Mutational analysis of a minibinder against a cherry pentatricopeptide repeat protein

The site posed the problem of covering a largely nonpolar, mostly helical surface while accommodating the hydroxyl groups and charges scattered among its aliphatic and aromatic side chains. It belonged to a pentatricopeptide repeat-containing protein from Prunus yedoensis var. nudiflora. All structures and binding effects described here, however plausible, were predicted and not measured.

Target sequence: MEIYGQMRRLGLKCDNFTYPFVLKCCANLSSIWLGKCVHSLSLRIGLESDMYVGTSLIDMYVKCGEMSDARSLFDKMTVRDVSSWNALIAGHMKDGEICFAEDLFRRMLCKNIVSWTAMISGYTQNGLAEQALVLFDEMLRKDSEVKPNWLESYSSWNQTTVATMSCYQIYMLTPACGRRWTI

Starting binder sequence: SKERLKKRLKEIFKRYLPPEYAAKLVGAIDADDNEEARDIAYEMFGDPNDPSFILIMALISILQ

Co-folded model of the target and the binder:
Amino acid sequence: MEIYGQMRRLGLKCDNFTYPFVLKCCANLSSIWLGKCVHSLSLRIGLESDMYVGTSLIDMYVKCGEMSDARSLFDKMTVRDVSSWNALIAGHMKDGEICFAEDLFRRMLCKNIVSWTAMISGYTQNGLAEQALVLFDEMLRKDSEVKPNWLESYSSWNQTTVATMSCYQIYMLTPACGRRWTI
Amino acid sequence: SKERLKKRLKEIFKRYLPPEYAAKLVGAIDADDNEEARDIAYEMFGDPNDPSFILIMALISILQ
């Protein structure tokens, strides 16, 4: 409760940017108790529907092993970013719930490299080698929007002096429903 | 079988990675040297939390 007491003192400044930090701490401590307290606080101040707070709550619940709470919150959200979908996929894969992860992945309108990696890594963690390889081939053929840049040895834009690995990470904006500037 | 999976994985790496890194990874796969494969992937991406690093290591792990 010391962390919760500090959160309440900081709660005079809590907003949609500070809650994700606090929730990350709850997840790292595996403290479902504190996570539920922060969730209740977010409801009282009207932040539950905020996309960043909602995604952070889902991530916290998944990392604490509370998939039911994570799924319930996900179902209530009106706007879902790709990160909330990816968190659920990773959680279901960790629990061996392949069909649920596959259903979520199929329902995503916009996927990023984290989405594909979560599915492929989840398949390998569950001993499903052929499914992982098939999905990897599909990622490269069907979703040109989400090509890992290292898989295109030479494109016209990367043949300059900026061919360092960090340059590959900077320049590919994914134009999609949850478009992000990511590294 | 493990040999079939190795063949498919080497074909993927040869097709999609830069040639110098593909050759190194193919060599590591043939030697069953997972530690070398990890070092090569780290050389490519520099960050074990990079999704591309995780993806490569996940693909290699199917040989385990």

The 64-residue binder initially met the target mainly through helices 1 and 4. Below, residues numbered above 100 belong to the target and all others to the binder. Each step was made on, and compared with, the best design so far, called the parent.

Step 1. A58S, in helix 4, scored above the parent and was retained. Serine kept the alanine's contact with target S121, placing a small hydroxyl group beside a polar partner. The pose shifted, bringing binder L9, F13 and M44 against target L133, F136 and W150, respectively. The gain may have come from this wider packing as much as from the serine itself.

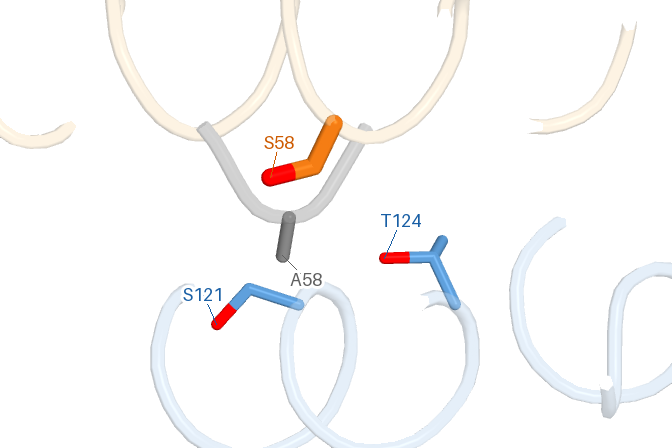
A58S beside target S121 and T124, with the old side chain gray, the new one orange and target residues blue. Dashes in these pictures mark polar contacts in a single prediction; the text counts only contacts that most of the models share.

Step 2. The combination of I12F, L17I and E43Q was inferior by the score and was discarded. In helix 1, phenylalanine kept F136 but exchanged L133 for L140. In the following loop, leucine had lain against W150 and L151, whereas isoleucine only grazed W150. Position 43 had no persistent contact either way. The binder moved, and R4, L5 and R8 lost contacts, suggesting that the altered shapes unseated helix 1.

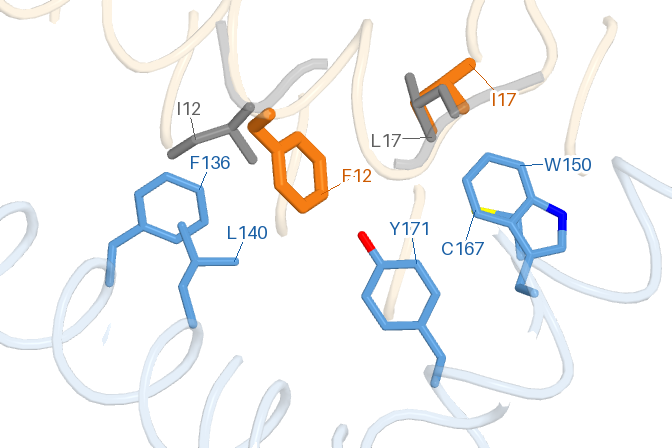
I12F and L17I near target F136, L140 and W150, with the old binder laid onto the new pose.

Step 3. I62T, near the end of helix 4, was computed to be unfavorable and was not kept. Threonine still touched T124 and A129 but no longer reached L133, and binder F13 and P51 also lost interactions. A shorter, more polar side chain probably covered this largely nonpolar patch less well.

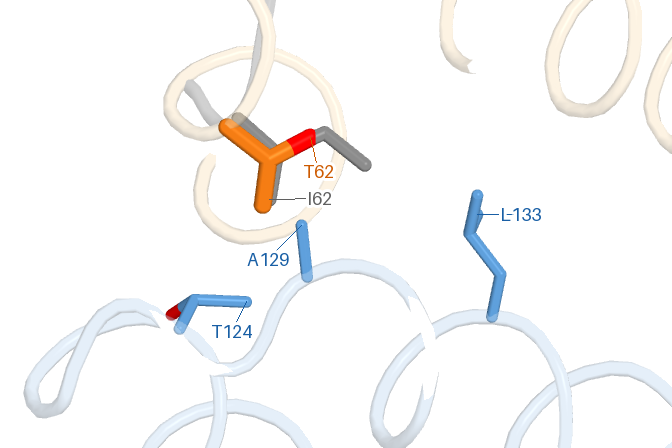
I62T with target T124, A129 and L133.

Step 4. Together, L9K, F45Y and S52G scored far below the parent and were rejected. No reliable pose was obtained. In the parent, L9 had rested on L133, and both F45 and S52 on W150. A lysine charge in the nonpolar face of helix 1 was a plausible cause, but the three effects could not be separated.

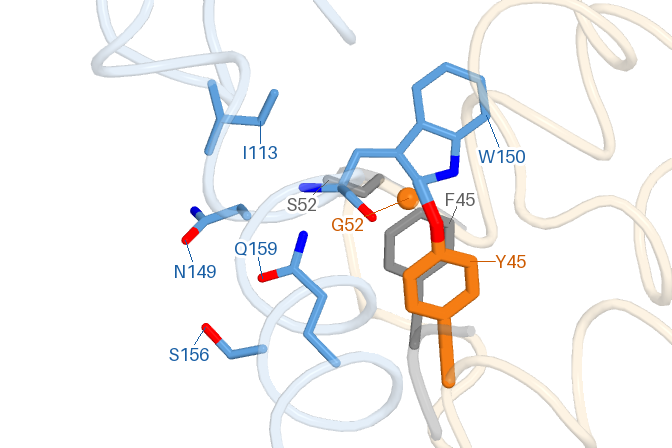
F45Y and S52G with target I113, N149, W150, S156 and Q159.

Step 5. R8L, in helix 1, was inferior by the score, and the parent stood. Leucine preserved the arginine's contact with L133 and added Y171, while the pose shifted and binder M44 left W150. Extra nonpolar contact was thus insufficient. The positive charge may have suited a position flanked by the target's acidic E130 and D137.

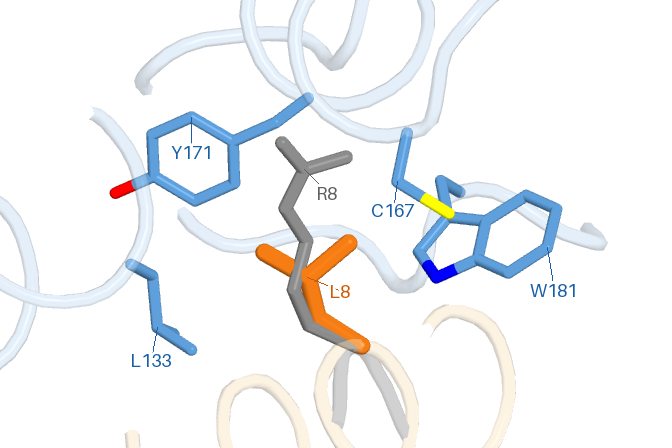
R8L near target L133 and Y171, with the old binder laid onto the new pose.

Step 6. L59K, in helix 4, was computed to be strongly unfavorable and was dropped. Leucine had sat against I120, A132 and F136, and with lysine the complex could not be modelled with confidence. The likely reason was the cost of burying a charge among nonpolar side chains.

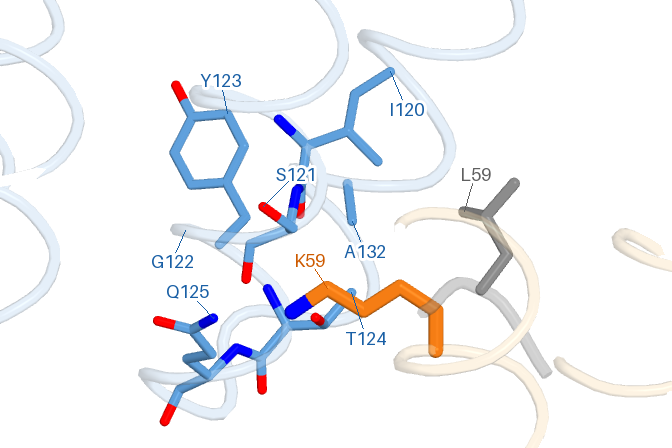
L59K near target I120, T124 and A132, with the variant laid onto the earlier design's pose.

Step 7. A variant carrying R8L, F45H and L55M scored far below the parent and was set aside. L8 still touched L133, H45 added N149 to its W150 contact, and M55 added W116 to the leucine's partners T117, I120, F136 and M139. The pose changed, and binder S52 reached P148. These additions did not explain the large loss. R8L had been unfavorable alone, but the shares of the more polar histidine and more flexible methionine were unresolved.

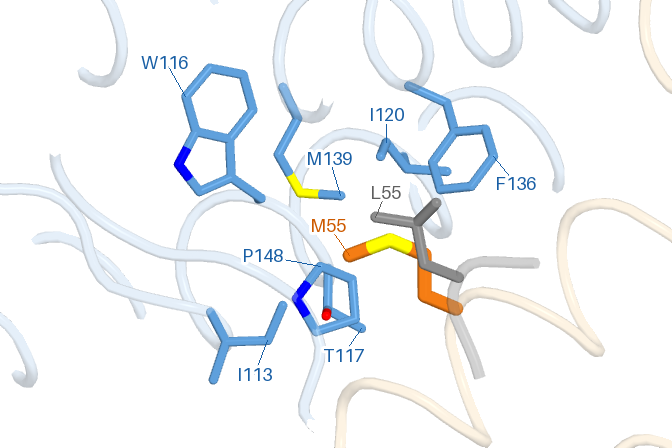
L55M among target W116, T117, I120, F136 and M139.

Step 8. L55H, in helix 4, was markedly inferior by the score and was not adopted. Histidine hydrogen-bonded to T117 and reached I113 and P148, but gave up I120. In the shifted pose, binder R8 paired with D137 and Y16 met W150, while R4, L9 and F13 lost contacts. The hydrogen bond apparently could not compensate for a flat, polar ring in a mostly hydrophobic pocket.

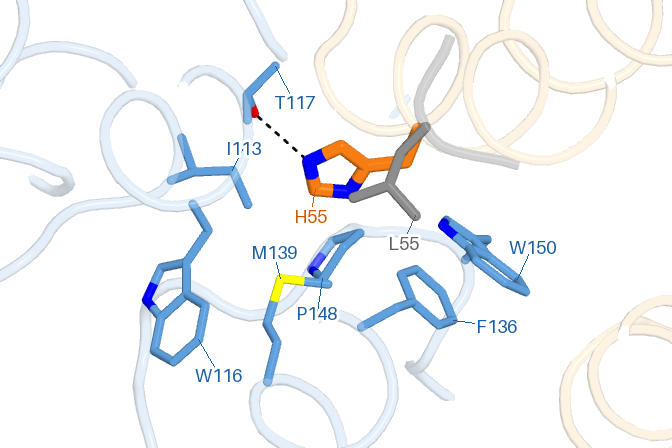
L55H among target I113, T117, F136, M139 and P148.

Step 9. P18Q, in the loop after helix 1, was computed to be favorable and entered the parent. Proline had leaned on L151, whereas glutamine formed a hydrogen bond to the backbone of E152. Binder L55 also gained contact with W150. An amide side chain probably suited the exposed backbone of this target loop, although removing proline may also have let the binder settle.

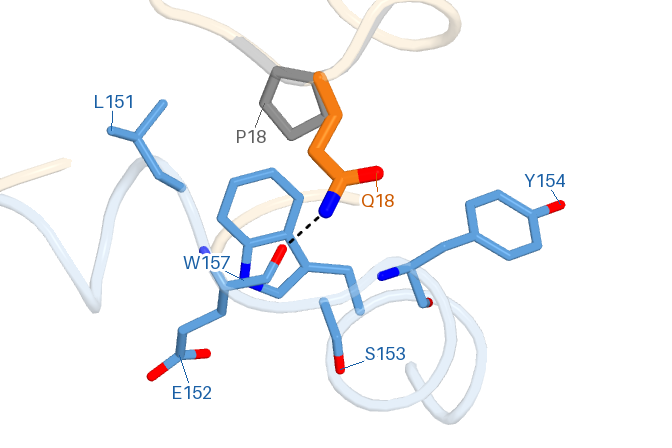
P18Q beside target L151, E152 and S153, with the old binder laid onto the new pose.

Step 10. With Y21F, E43Y and S58T, the design scored below the parent and was abandoned. Position 21 stayed out of contact, and Y43 only brushed S166 and Q169. S58 had by now been hydrogen-bonded to S121; threonine touched S121 and T124 without that bond. Binder L5 and R8 gained interactions, but P51 and I54 lost theirs with T117. The added methyl group may have displaced helix 4, though it was not tested alone.

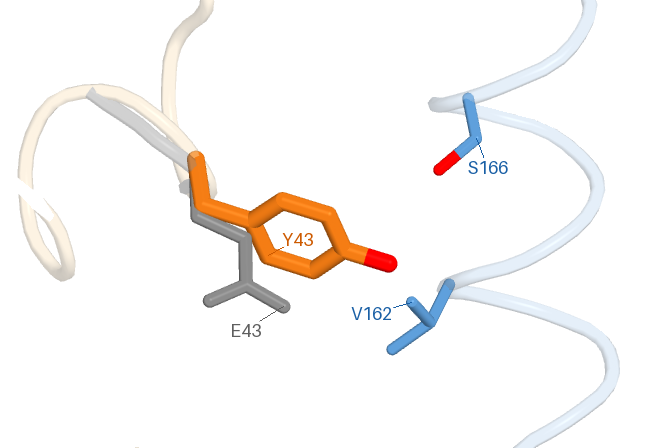
E43Y near target V162 and S166, with the old binder laid onto the new pose.

Step 11. The set Y16F, M44R and P51G was computed to be highly unfavorable and was discarded. Without its hydroxyl group, residue 16 lost the hydrogen bond to D137 and moved toward W150 and L151. Proline 51 had touched I113 and V114, with a backbone hydrogen bond to T117; glycine barely reached T117 and W157. Position 44 had no lasting contact before or after. Binder R8 paired with D137, but L5 and L9 lost packing. Weakened anchoring of either main helix could have been responsible.

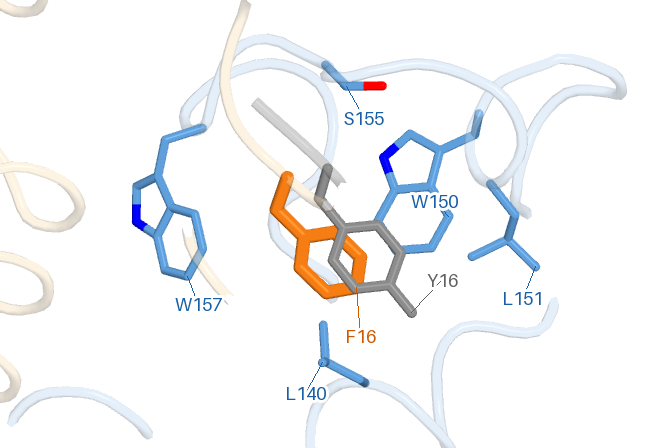
Y16F near target L140, W150 and L151, with the old binder laid onto the new pose.

Step 12. D47S, S52G and L55I together were superior by the score and were carried forward. Loop position 47 remained away from the target. Glycine gave up the serine's hydrogen bond to W150 and most of its packing, while I55 retained all the leucine's partners: T117, I120, F136, M139 and W150. As the pose adjusted, binder S58 gained T124, and P51 lost V114 and its bond to T117. The contacts did not explain the gain, although isoleucine did preserve the pocket's aliphatic filling. S52G, also present in step 4, was evidently tolerable here.

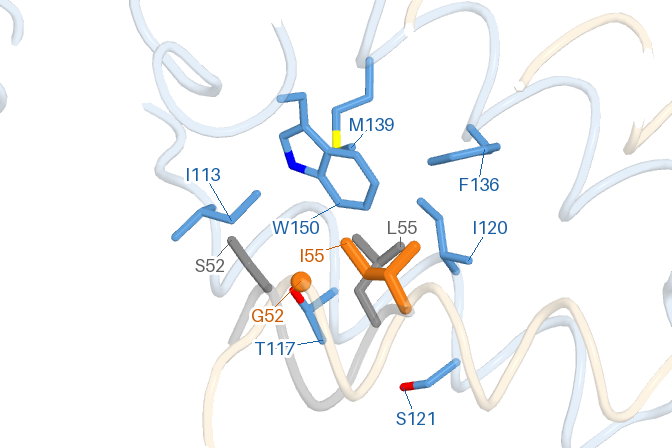
L55I and S52G with target T117, I120, F136, M139 and W150.

Step 13. K24R, in helix 2, scored level with the parent, which was kept. Neither residue engaged the target consistently, and the positive charge was conserved.

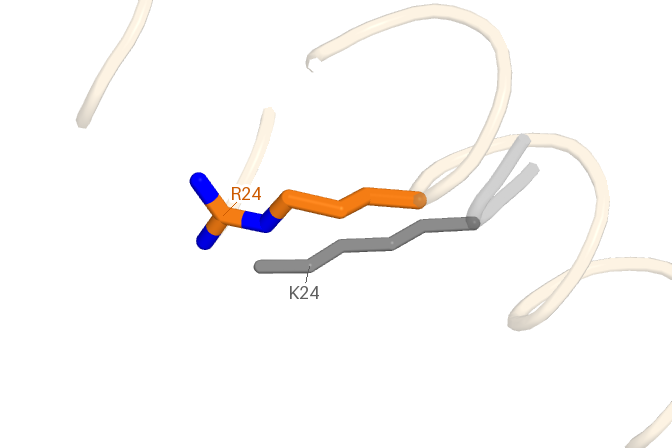
K24R, with no target residue close enough to be drawn.

Step 14. K2M, at the start of helix 1, was computed to be neutral and was not retained. Neither side chain made a steady contact, which probably explained why removing the charge mattered little.

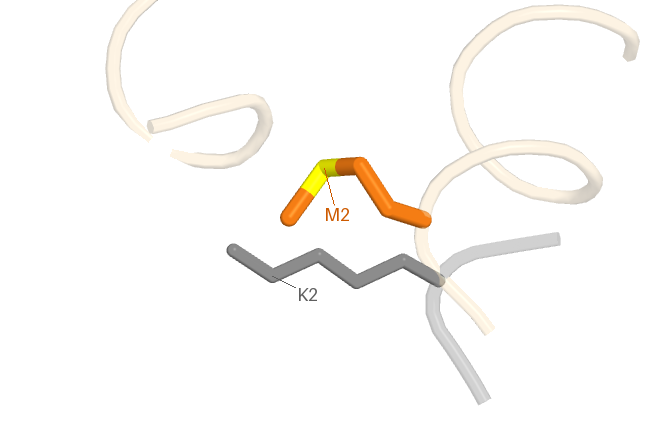
K2M, with no target residue near enough to show.

Step 15. L17K was far inferior by the score and was rejected. The loop leucine had rested on W150, whereas lysine found no stable partner. The binder shifted, gaining interactions through Y16, S58 and L59 but losing packing through L5, L9 and I12. As with isoleucine in step 2, poorer coverage of the tryptophan accompanied a loosened helix 1, suggesting that L17 helped position it.

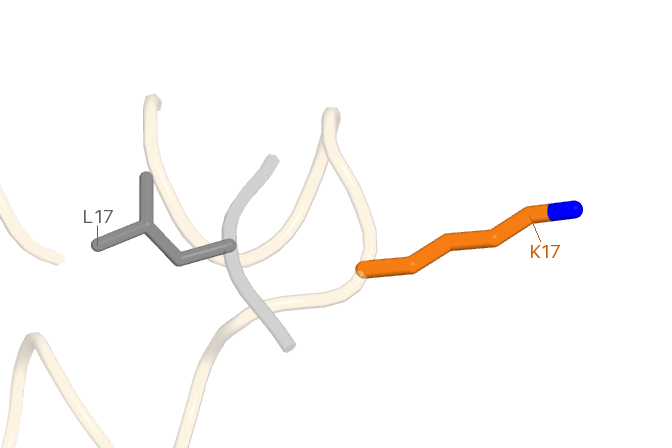
L17K, with the old binder laid onto the new pose and no target residue within drawing range.

Step 16. E35D, in helix 3, scored about the same as the parent and was not kept. It shortened an acidic side chain that had no regular target contact in either form.

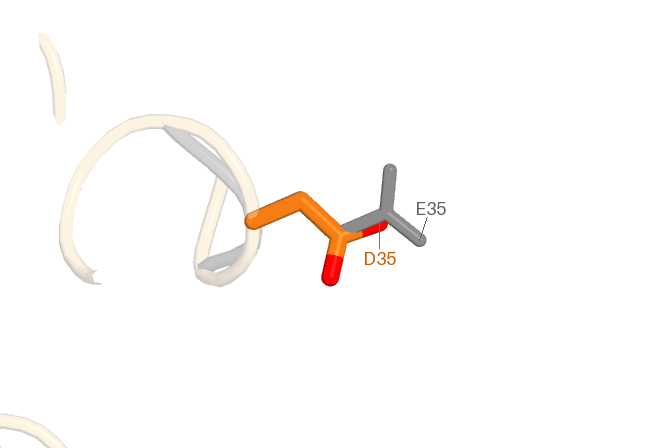
E35D, with no target residue close enough to appear.

The best design was that of step 12, carrying P18Q, D47S, S52G, L55I and A58S. It scored far above the starting binder, and its interface was predicted with confidence.

Final binder sequence: SKERLKKRLKEIFKRYLQPEYAAKLVGAIDADDNEEARDIAYEMFGSPNDPGFIIIMSLISILQ

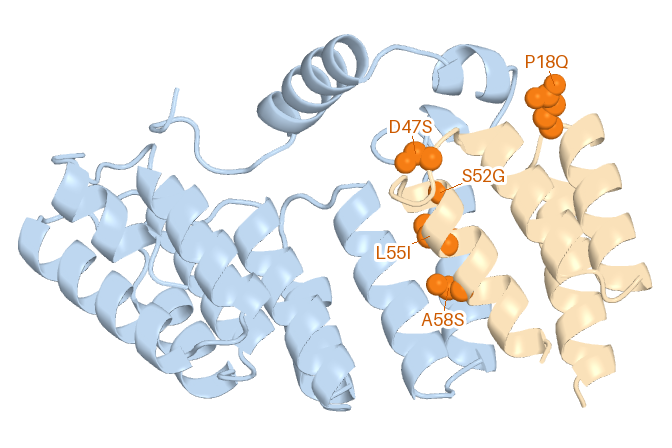
The final complex, with the target pale blue, the binder pale orange and side chains that differ from the start as orange spheres.

Overall, the predictions favored a continuous nonpolar core with polar groups at its rim. In helix 4, aliphatic I55, L59 and I62 covered target I120, F136, M139 and L133, with P51 and I54 against I113 and T117. In helix 1, L9, I12 and F13 converged on F136, while L17, F45 and I56 surrounded target W150.

At the rim, the favored designs had R4 and R8 paired with target E130 and D137, Y16 hydrogen-bonded to D137, and a small serine at 58 beside S121. Glutamine was preferred to proline at 18, although its hydrogen bond was not evident in the final model.

The predictions argued against lysine at 17 or 59, histidine at 55, threonine at 62 and leucine at 8. Additional contacts did not in themselves mean better predicted binding, and the single mutations away from the interface, at 2, 24 and 35, made little difference.